# Building a Minibinder for a DF Family (Seleno)protein

The site on this target is a set of loops, and it poses a mixed chemical problem. Greasy side chains lie beside charged ones, and between them runs exposed backbone that wants hydrogen-bonding partners. A binder therefore has to cover the oily patches, answer the charges with opposite charges, and satisfy the backbone, all with one small surface.

The target is a DF family (seleno)protein from Actinomycetes, and the binder is a 77-residue minibinder. Every structure here is computed, and so is every verdict on binding, which rests on how a structure prediction model scored the interface; nothing has been measured.

Target sequence: MLIQVVYFEGCPNWQITHRRLLTALEATGHAGVTVDLVAVGSPEAAAAAGFAGSPTVLVDGRDLFPDAAPVTELACRVYRSPQGLSGSPSPEVLVAALNDLPTAV

Starting binder, the first reference: SNAKKEVIVIVIDKSIYVYASFKDGKIKRFRLLASDVDPKEFSKKDKKNLRKIVEDILEAQGLDPKDFKIKIKVKKN

The two are predicted to dock like this:
């Protein structure tokens, strides 16, 4: 399992997303899974990385929240959480999304 | 521009478009991408949260949010 946080430096919240994701991975039985941080600084890099606004969370190259379309524009991303709209998925949203992943074998 | 600063936030389907006039007279469009946002269900709380998100982006870009008037327009498809 390969997990990436793809981000643009001009947008906030990629650091908190990384921390929340590490905690959520432990809570969902994925302890020890590493998370790669992938910075994008150009439309070409964003297109190559599967970027859908900063931060984007990918699991095996697929967006953990597939409702957002990939873009080449350097943009910030908005997530819905139980507390409302935010620039980062909440811990609860991350846990739910990770638990909804298909069981691999 | 130089006298008034305005941030217009438009919510269309899964995209949020932000148009800003910066203090130095530059005009910049930046786009927010939304997961799980339904324009038909866009509440007063959602507008308040989105205003905060835009303010945080302005700060991340070295700007003072108090210099801007933020207007949120919701366009439903």
């Amino acid at each position: 399992m390969l997990i990436q946080v793809v981000y643009f430096e001009g947008c906030p919240n990629w650091q908190i997303t990384h921390r929340r994701l590490l905690t959520a991975l432990e809570a969902t039985g994925h302890a020890g899974v590493t998370v790669d941080l992938v910075a994008v600084g150009s439309p070409e890099a964003a297109a190559a990385a599967g970027f859908a606004g900063s931060p984007t969370v990918l699991v095996d190259g697929r967006d953990l929240f597939p409702d957002a379309a990939p873009v080449t524009e350097l943009a910030c991303r908005v997530y819905r959480s139980p507390q409302g709209l935010s620039g980062s998925p909440s811990p609860e949203v991350l846990v739910a999304a990770l638990n909804d992943l298909p069981t691999a074998v | 521009s130089n006298a008034k600063k305005e941030v217009i936030v438009i919510v269309i389907d899964k995209s949020i478009y932000v148009y800003a006039s910066f203090k130095d007279g530059k005009i910049k469009r930046f786009r927010l991408l939304a997961s799980d946002v339904d324009p038909k269900e866009f509440s007063k709380k959602d507008k308040k949260n989105l205003r905060k998100i835009v303010e945080d982006i302005l700060e991340a870009q070295g700007l003072d949010p108090k210099d801007f008037k933020i207007k949120i327009k919701v366009k439903k498809n």

In the starting model, a binder loop (R31 to D36) runs along target residues E73 to V78, with backbone-to-backbone hydrogen bonds from R31 and L33. The binder's first helix covers the rest: I53 and I57 lie on V78, L85, P12 and C76, while D46 forms a salt bridge with R80. Each candidate below carries one or more mutations in the binder and is compared with the current reference.

## 1. R31P and L32M

Both mutations sit in the binder's loop. R31 lies against the target's E73 and shares a backbone-to-backbone hydrogen bond with C76. L32 covers C76 and V78. Is binding to the target diminished in the R31P, L32M variant?

No, predicted binding is undiminished, and the reference stays. The modelled pose shifts: P31 now meets F8, while M32 takes over both E73 and the backbone bond to C76. L33 gives up A52, V71 and its own bond to C76, but gains V78. These gains and losses may roughly cancel.

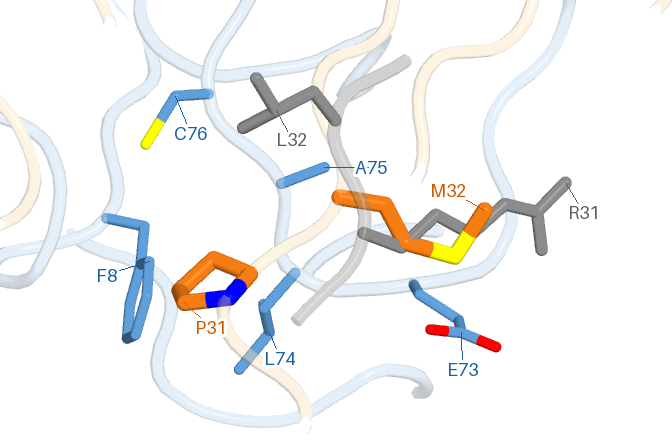
Close-up of R31P and L32M in the binder, with the old binder laid onto the new pose; old side chains are gray, new ones orange, and target residues F8, E73, L74, A75 and C76 blue. Each close-up shows one of several predicted models, with close polar atoms joined by dashes; the text goes by what most predictions agree on, which may be fewer bonds.

## 2. I53F and I57F

Two isoleucines on the helix become phenylalanines. I53 rests on the target's V78, L85 and S86; I57 rests on P12 and C76. Could I53F and I57F cost the binder some of its grip on the target?

Yes, the grip is predicted to loosen, and the reference stays. The model settles on no trustworthy placement for either phenylalanine, so there are no new contacts to read. Phenylalanine is greasy too, but larger and aromatic, and it may not fit where isoleucine did.

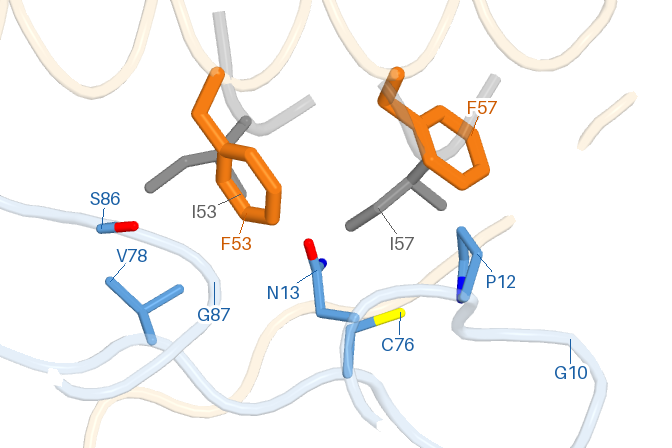
Close-up of I53F and I57F, with target residues G10, P12, N13, C76, V78, S86 and G87.

## 3. R31K and L33K

R31 neighbors the target's E73 and bonds to the backbone of C76 through its own backbone. L33, also in the loop, covers A52, V71 and A75, with backbone-to-backbone bonds to C76 and V78. Does putting lysine at both positions make this binder stickier to the target?

No, it is predicted to be about equally sticky, and the reference stays. Yet K31 holds no lasting contact, and K33 only grazes A68 and R77. The contacts do not explain why so much can be lost at no predicted cost.

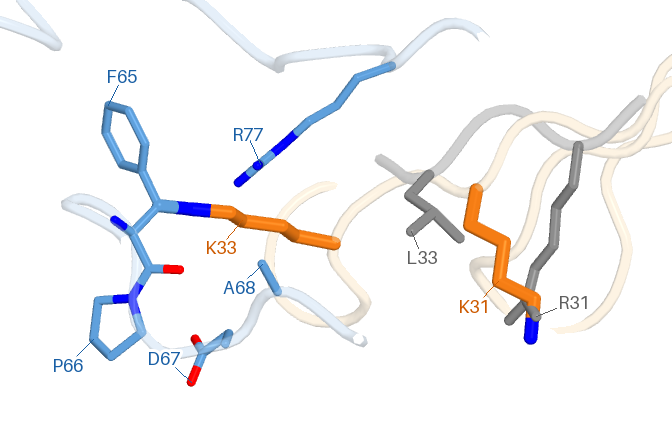
Close-up of L33K and R31K, with the old binder laid onto the new pose and target residues F65, P66, D67, A68 and R77.

## 4. A34S and K45E

A34, in the loop, sits on the target's V78. K45, at the start of the helix, uses its side chain to hydrogen-bond the backbone of Q83. Say whether A34S with K45E hurts or helps the binder's binding to the target.

Neither, by prediction; the reference stays. S34 keeps its place on V78 and adds a side-chain hydrogen bond to that residue's backbone. E45 loses the bond to Q83. The small, polar serine may make up for that loss.

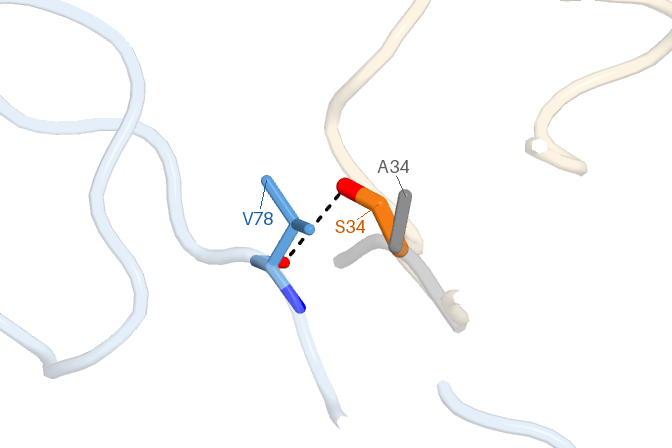
Close-up of A34S, with target residue V78.

## 5. R31V, K45H and A60G

R31 and K45 have the contacts already described, to E73 and C76 and to Q83. A60, farther along the helix, rests on the target's P12. Would this trio help or hurt the interaction with the target?

Hurt, the model predicts, and the reference stays. V31 touches E73 and A75 and keeps the backbone bond to C76, and H45 still bonds to Q83. G60, however, makes no lasting contact, and I57 also lets go of P12. Glycine has no side chain with which to cover a proline, a likely part of the loss.

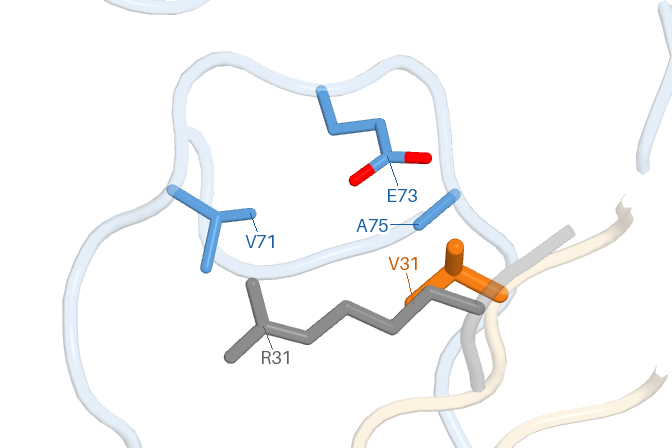
Close-up of R31V, with target residues V71, E73 and A75.

## 6. L33V, S35P and D36G

All three mutations fall in the loop. L33 covers A52, V71 and A75 and makes two backbone bonds, to C76 and V78. S35 only brushes A68 and V78. D36 lies against R80 and hydrogen-bonds it through the binder's own backbone. True or false: relative to the reference, this trio would favor binding to the target.

True, by a plain predicted margin, and this candidate becomes the reference. V33 keeps both backbone bonds and its hold on V71, P35 now rests on D67, and G36 retains its bond to R80. That bond comes from the binder's backbone, which probably explains why it survives the loss of the aspartate side chain. Nothing separates the three contributions.

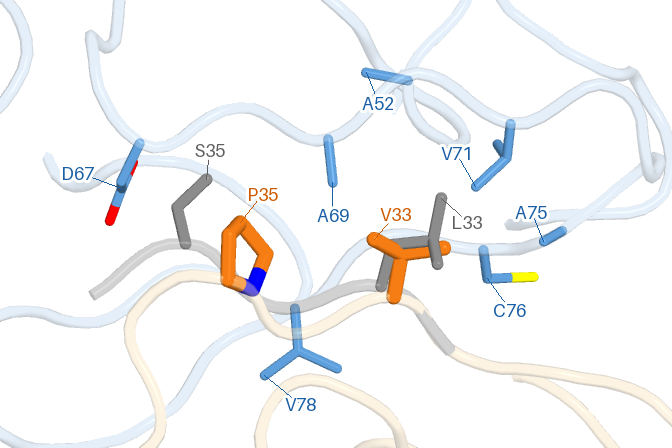
Close-up of L33V and S35P, with target residues A52, D67, A69, V71, A75, C76 and V78.

## 7. K4D, L32M and I57T

K4 lies in a loop away from the target. L32 covers C76 and V78, and I57 covers P12 and C76. Is binding to the target diminished in this variant?

No, it is predicted to be undiminished, and the reference stays. D4 remains out of contact and M32 merely skims A75, C76 and V78. T57 sits on A75 and C76, and its side chain bonds to the backbone of C76. Nearby, R31 trades its salt bridge with E73 and its bond to C76 for a bond to the backbone of P70, while V33 loses a backbone bond but gains A52 and A68. Threonine's polar group may offset some of the lost greasy contact.

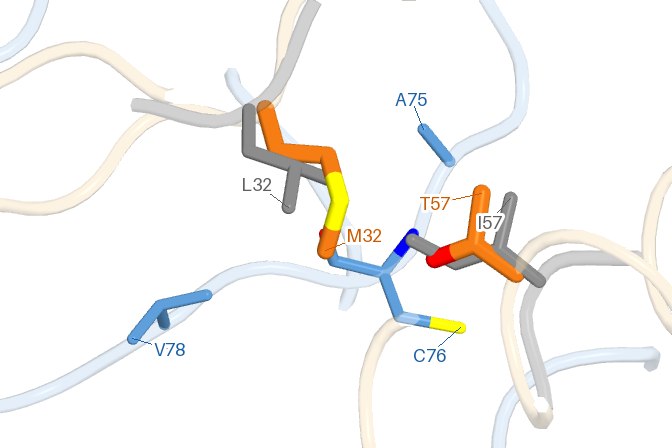
Close-up of I57T and L32M, with the old binder laid onto the new pose and target residues A75, C76 and V78.

## 8. L32K and K45Y

L32 covers the target's C76 and V78; K45 bonds through its side chain to the backbone of Q83. Could L32K and K45Y cost the binder some of its grip on the target?

Yes, a large part of it, by prediction, and the reference stays. Neither new side chain has a reliable modelled position. A charged lysine is probably a poor replacement for leucine beside greasy V78, though K45Y may share the blame.

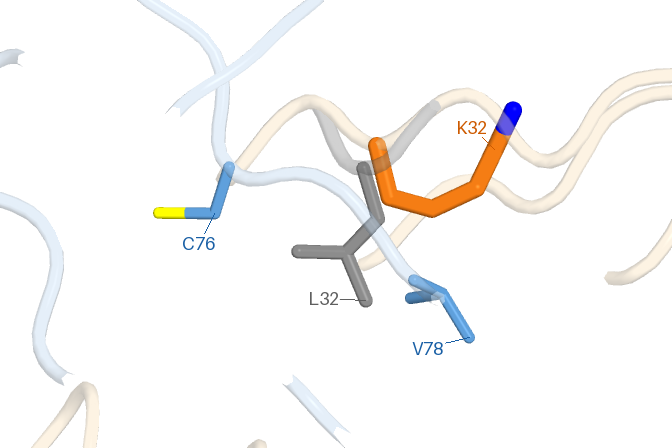
Close-up of L32K, with the variant laid onto the earlier design's pose and target residues C76 and V78.

## 9. R31Y, K45R and L50A

In the present reference, R31 forms a salt bridge with E73 as well as its backbone bond to C76. K45 bonds to the backbone of Q83, and L50, on the helix, has no lasting target contact. Does this trio make the binder stickier to the target?

No, it is predicted to be less sticky, and the reference stays. Y31 gives up the salt bridge but lies on E73 and A75 and keeps the backbone bond. R45 holds Q83 at least as well as before, V33 adds R77, and A50 still touches nothing. The contacts do not account for the drop.

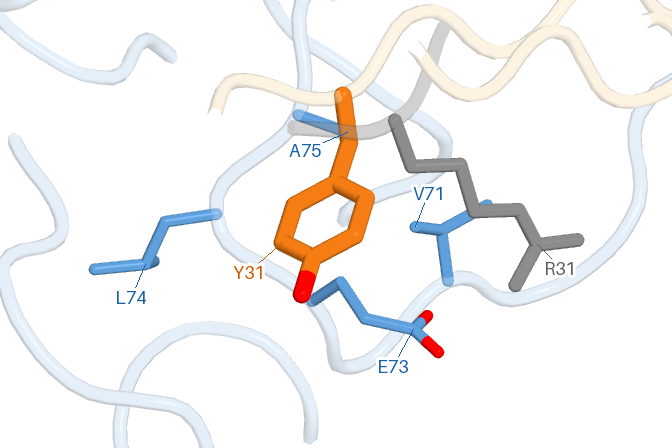
Close-up of R31Y, with target residues V71, E73, L74 and A75.

## 10. N49F and Q61T

N49, on the helix, rests on the target's L85. Q61, at the helix's far end, reaches the backbone of G10 with a side-chain hydrogen bond. Say whether N49F with Q61T hurts or helps the binder's binding to the target.

It hurts, by prediction, and the reference stays. F49 actually spreads over more of the target, touching Q83, G84 and L85. T61 just grazes G10, its bond gone. Threonine is shorter than glutamine, so lost reach is a plausible cause.

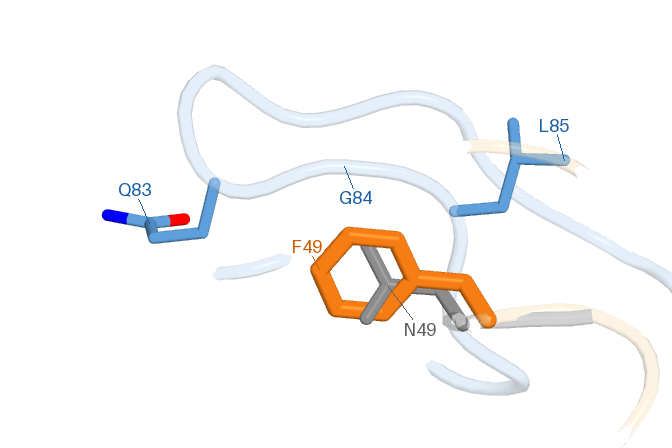
Close-up of N49F, with target residues Q83, G84 and L85.

## 11. A34L, I53Y and A60E

A34 sits on V78, I53 on V78, L85 and S86, and A60 on P12. Would replacing them with leucine, tyrosine and glutamate help or hurt the interaction with the target?

Hurt, and badly, according to the model; the reference stays. None of the three has a dependable predicted placement. All are larger than the residues they replace, so crowding is a reasonable suspicion, but no single mutation can be blamed.

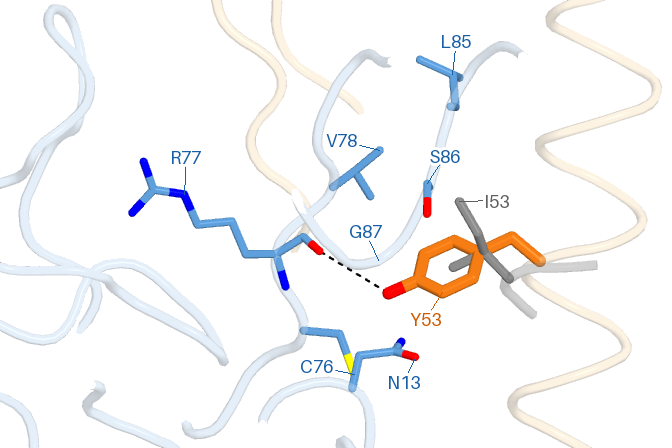
Close-up of I53Y, with target residues N13, C76, R77, V78, L85, S86 and G87.

## 12. P35N, D56N and Q61L

P35, in the loop, rests on D67. D56, on the helix, faintly touches P12, and Q61 bonds through its side chain to the backbone of G10. True or false: relative to the reference, this trio would favor binding to the target.

False; it is predicted to disfavor binding strongly, and the reference stays. N35 only brushes D67, A68, A69 and R77, while N56 and L61 hold nothing. Leucine has no polar group to bond with G10, which likely accounts for part of the damage.

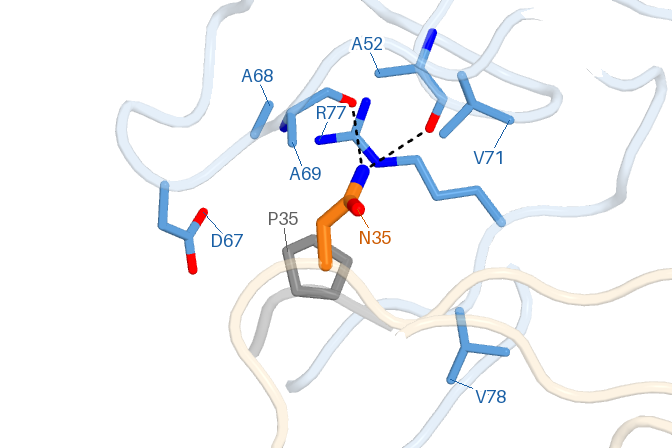
Close-up of P35N, with target residues A52, D67, A68, A69, V71, R77 and V78.

## 13. R31P and K75V

R31 has its salt bridge with E73 and its backbone bond to C76. K75 lies on the binder's last strand, away from the target. Is binding to the target diminished in the R31P, K75V variant?

No; it is predicted to be enhanced, by a large margin, and this candidate becomes the reference. P31 lies on E73 and A75 and keeps the backbone bond, while V75 still touches nothing. Elsewhere, D56 now rests on P12 and A60 on C11, though L32 leaves C76. V31 and Y31 made the same contacts as P31 in losing candidates, so those contacts alone cannot explain the gain, and K75V is never tested apart.

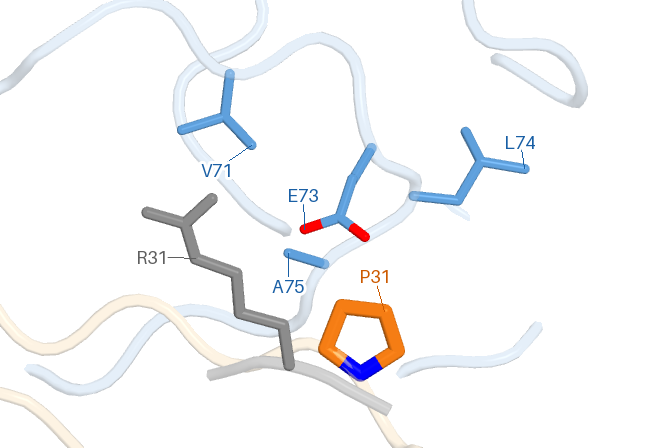
Close-up of R31P, with target residues V71, E73, L74 and A75.

## 14. K14G, N49D and I57T

K14 is in a loop, out of contact. N49 now bonds through its side chain to the backbone of Q83 and rests on L85. I57 covers P12 and C76. Could this trio cost the binder some of its grip on the target?

Yes, the grip is predicted to loosen greatly, and the reference stays. D49 stays on L85 and moves its hydrogen bond to that residue's backbone. L32 regains C76, and G14 touches nothing. T57 barely reaches P12 and C76; being smaller and more polar than isoleucine, it probably covers them less well.

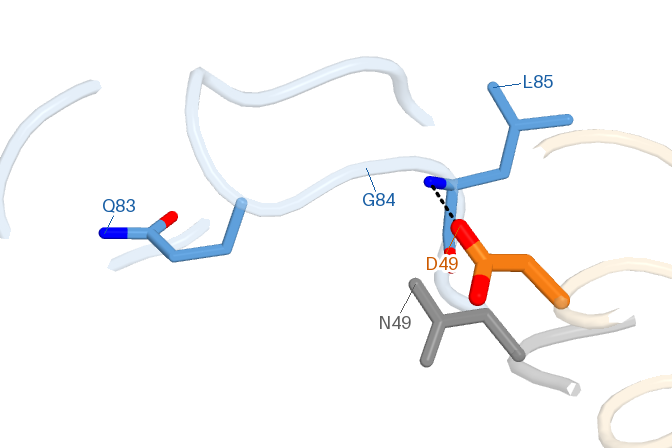
Close-up of N49D, with target residues Q83, G84 and L85.

## 15. V33I and A60S

V33 lies on V71 and R77, with backbone bonds to C76 and V78. A60 rests on C11 and P12. Does this pair make the binder stickier to the target?

No, it is predicted to be far less sticky, and the reference stays. I33 keeps both backbone bonds and touches V71 and A75. S60 stays on P12 and bonds through its side chain to the backbone of G10, and L32 regains C76. On contacts alone this looks sound, so the large drop goes unexplained.

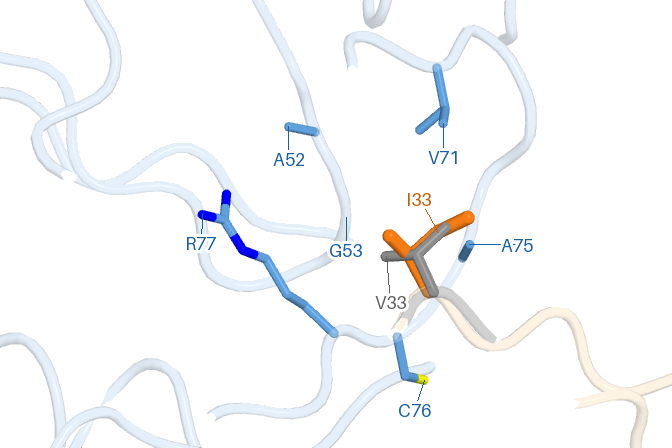
Close-up of V33I, with target residues A52, G53, V71, A75, C76 and R77.

## 16. L32M and I57T

L32 rests on V78 in this reference, and I57 on P12 and C76. Say whether L32M with I57T hurts or helps the binder's binding to the target.

It hurts, by prediction, and the reference stays. M32 covers both C76 and V78, but T57 just skims G10, P12 and C76. The smaller, more polar threonine again seems the weaker cover.

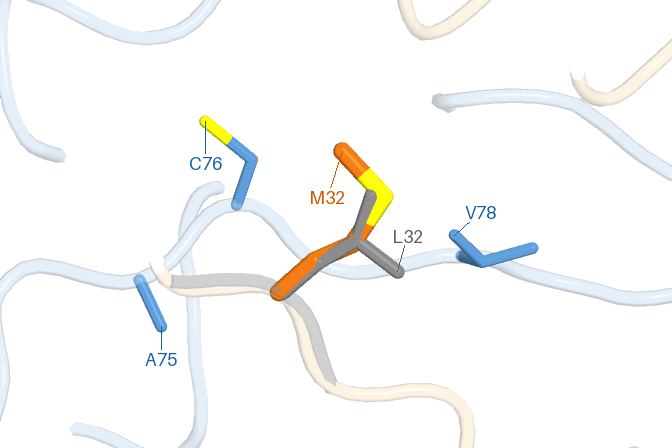
Close-up of L32M, with target residues A75, C76 and V78.

## 17. K14G, K47E and I57T

K14, in a loop, and K47, on the helix, both lack lasting target contacts. I57 covers P12 and C76. Would this trio help or hurt the interaction with the target?

Hurt, by a large predicted margin, and the reference stays. G14 and E47 remain out of contact, L32 picks up C76, and T57 once more only skims G10, P12 and C76. Lost greasy cover probably contributes, but the effects of K14G and K47E cannot be separated from it.

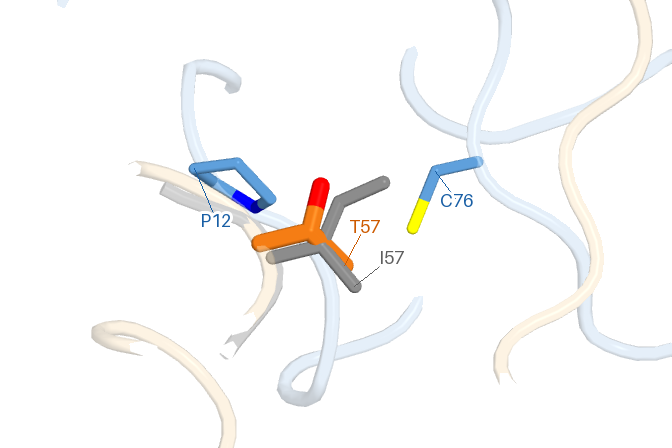
Close-up of I57T, with target residues P12 and C76.

## 18. F30I and L32M

F30, in the loop, has no lasting contact with the target; L32 rests on V78. True or false: relative to the reference, this pair would favor binding to the target.

False; it is predicted to disfavor binding, and the reference stays. I30 still touches nothing and M32 barely meets A75, C76 and V78. M32 sat just as loosely in candidate 7 without a predicted loss, so the contacts leave the cause open.

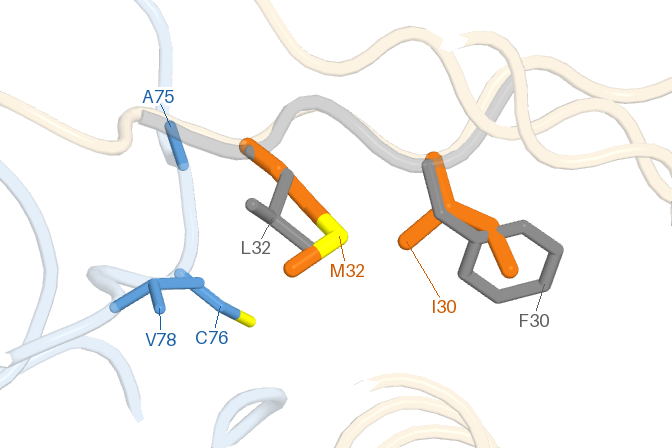
Close-up of L32M and F30I, with target residues A75, C76 and V78.

## The design that comes out on top

The overall best is candidate 13, which carries L33V, S35P, D36G, R31P and K75V. Its binding is predicted to be far better than the starting design's.

Final binder sequence: SNAKKEVIVIVIDKSIYVYASFKDGKIKRFPLVAPGVDPKEFSKKDKKNLRKIVEDILEAQGLDPKDFKIKIKVVKN

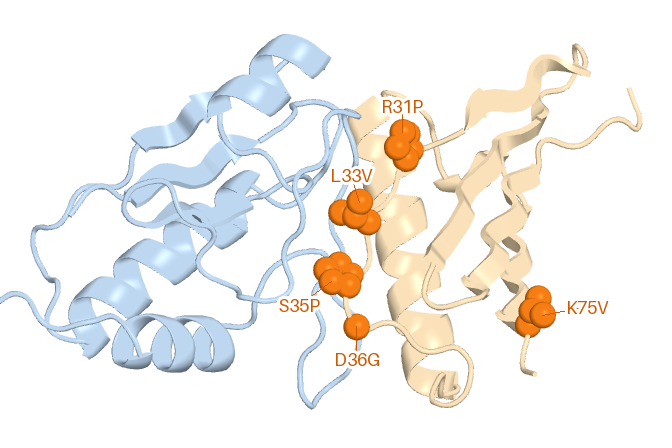
The whole final complex, with the target pale blue, the binder pale orange, and the side chains that differ from the start shown as orange spheres.

## What this target wants from a binder

The predictions favor a loop that pairs its backbone with the target's C76 and V78, through positions 31 and 33. Proline at 31 and valine at 33 both belong to the best design, though each arrived with other mutations. At 31, lysine was neutral, while valine and tyrosine appeared only in losing groups. Position 32 favors leucine: lysine came with a large loss, and methionine never brought a gain. Position 34 tolerates small residues, alanine or serine, and leucine there came with a large loss. Proline suits 35, beside D67, better than asparagine seems to.

On the helix, isoleucine is favored at 53 and 57, over V78, L85, P12 and C76. Aromatic replacements accompanied losses, and threonine at 57 was neutral once and costly three times, always in company. Alanine looks best at 60, since glycine, serine and glutamate all came with losses. Position 61 favors glutamine, long and polar enough to reach the backbone of G10. Asparagine is the safe choice at 49, beside L85. The side-chain bond from 45 to Q83 matters less: glutamate lost it at no predicted cost, and histidine and arginine kept it in losing candidates.

Two charge pairs complete the final interface, binder D46 with target R80 and binder R29 with target E73. Neither was tested, but opposite charges make chemical sense there. What to avoid, on these predictions, is charge at position 32, extra bulk at 34 and 53, and any swap at 61 that gives up its hydrogen bond. New contacts are no guarantee either, as F49 and S60 show.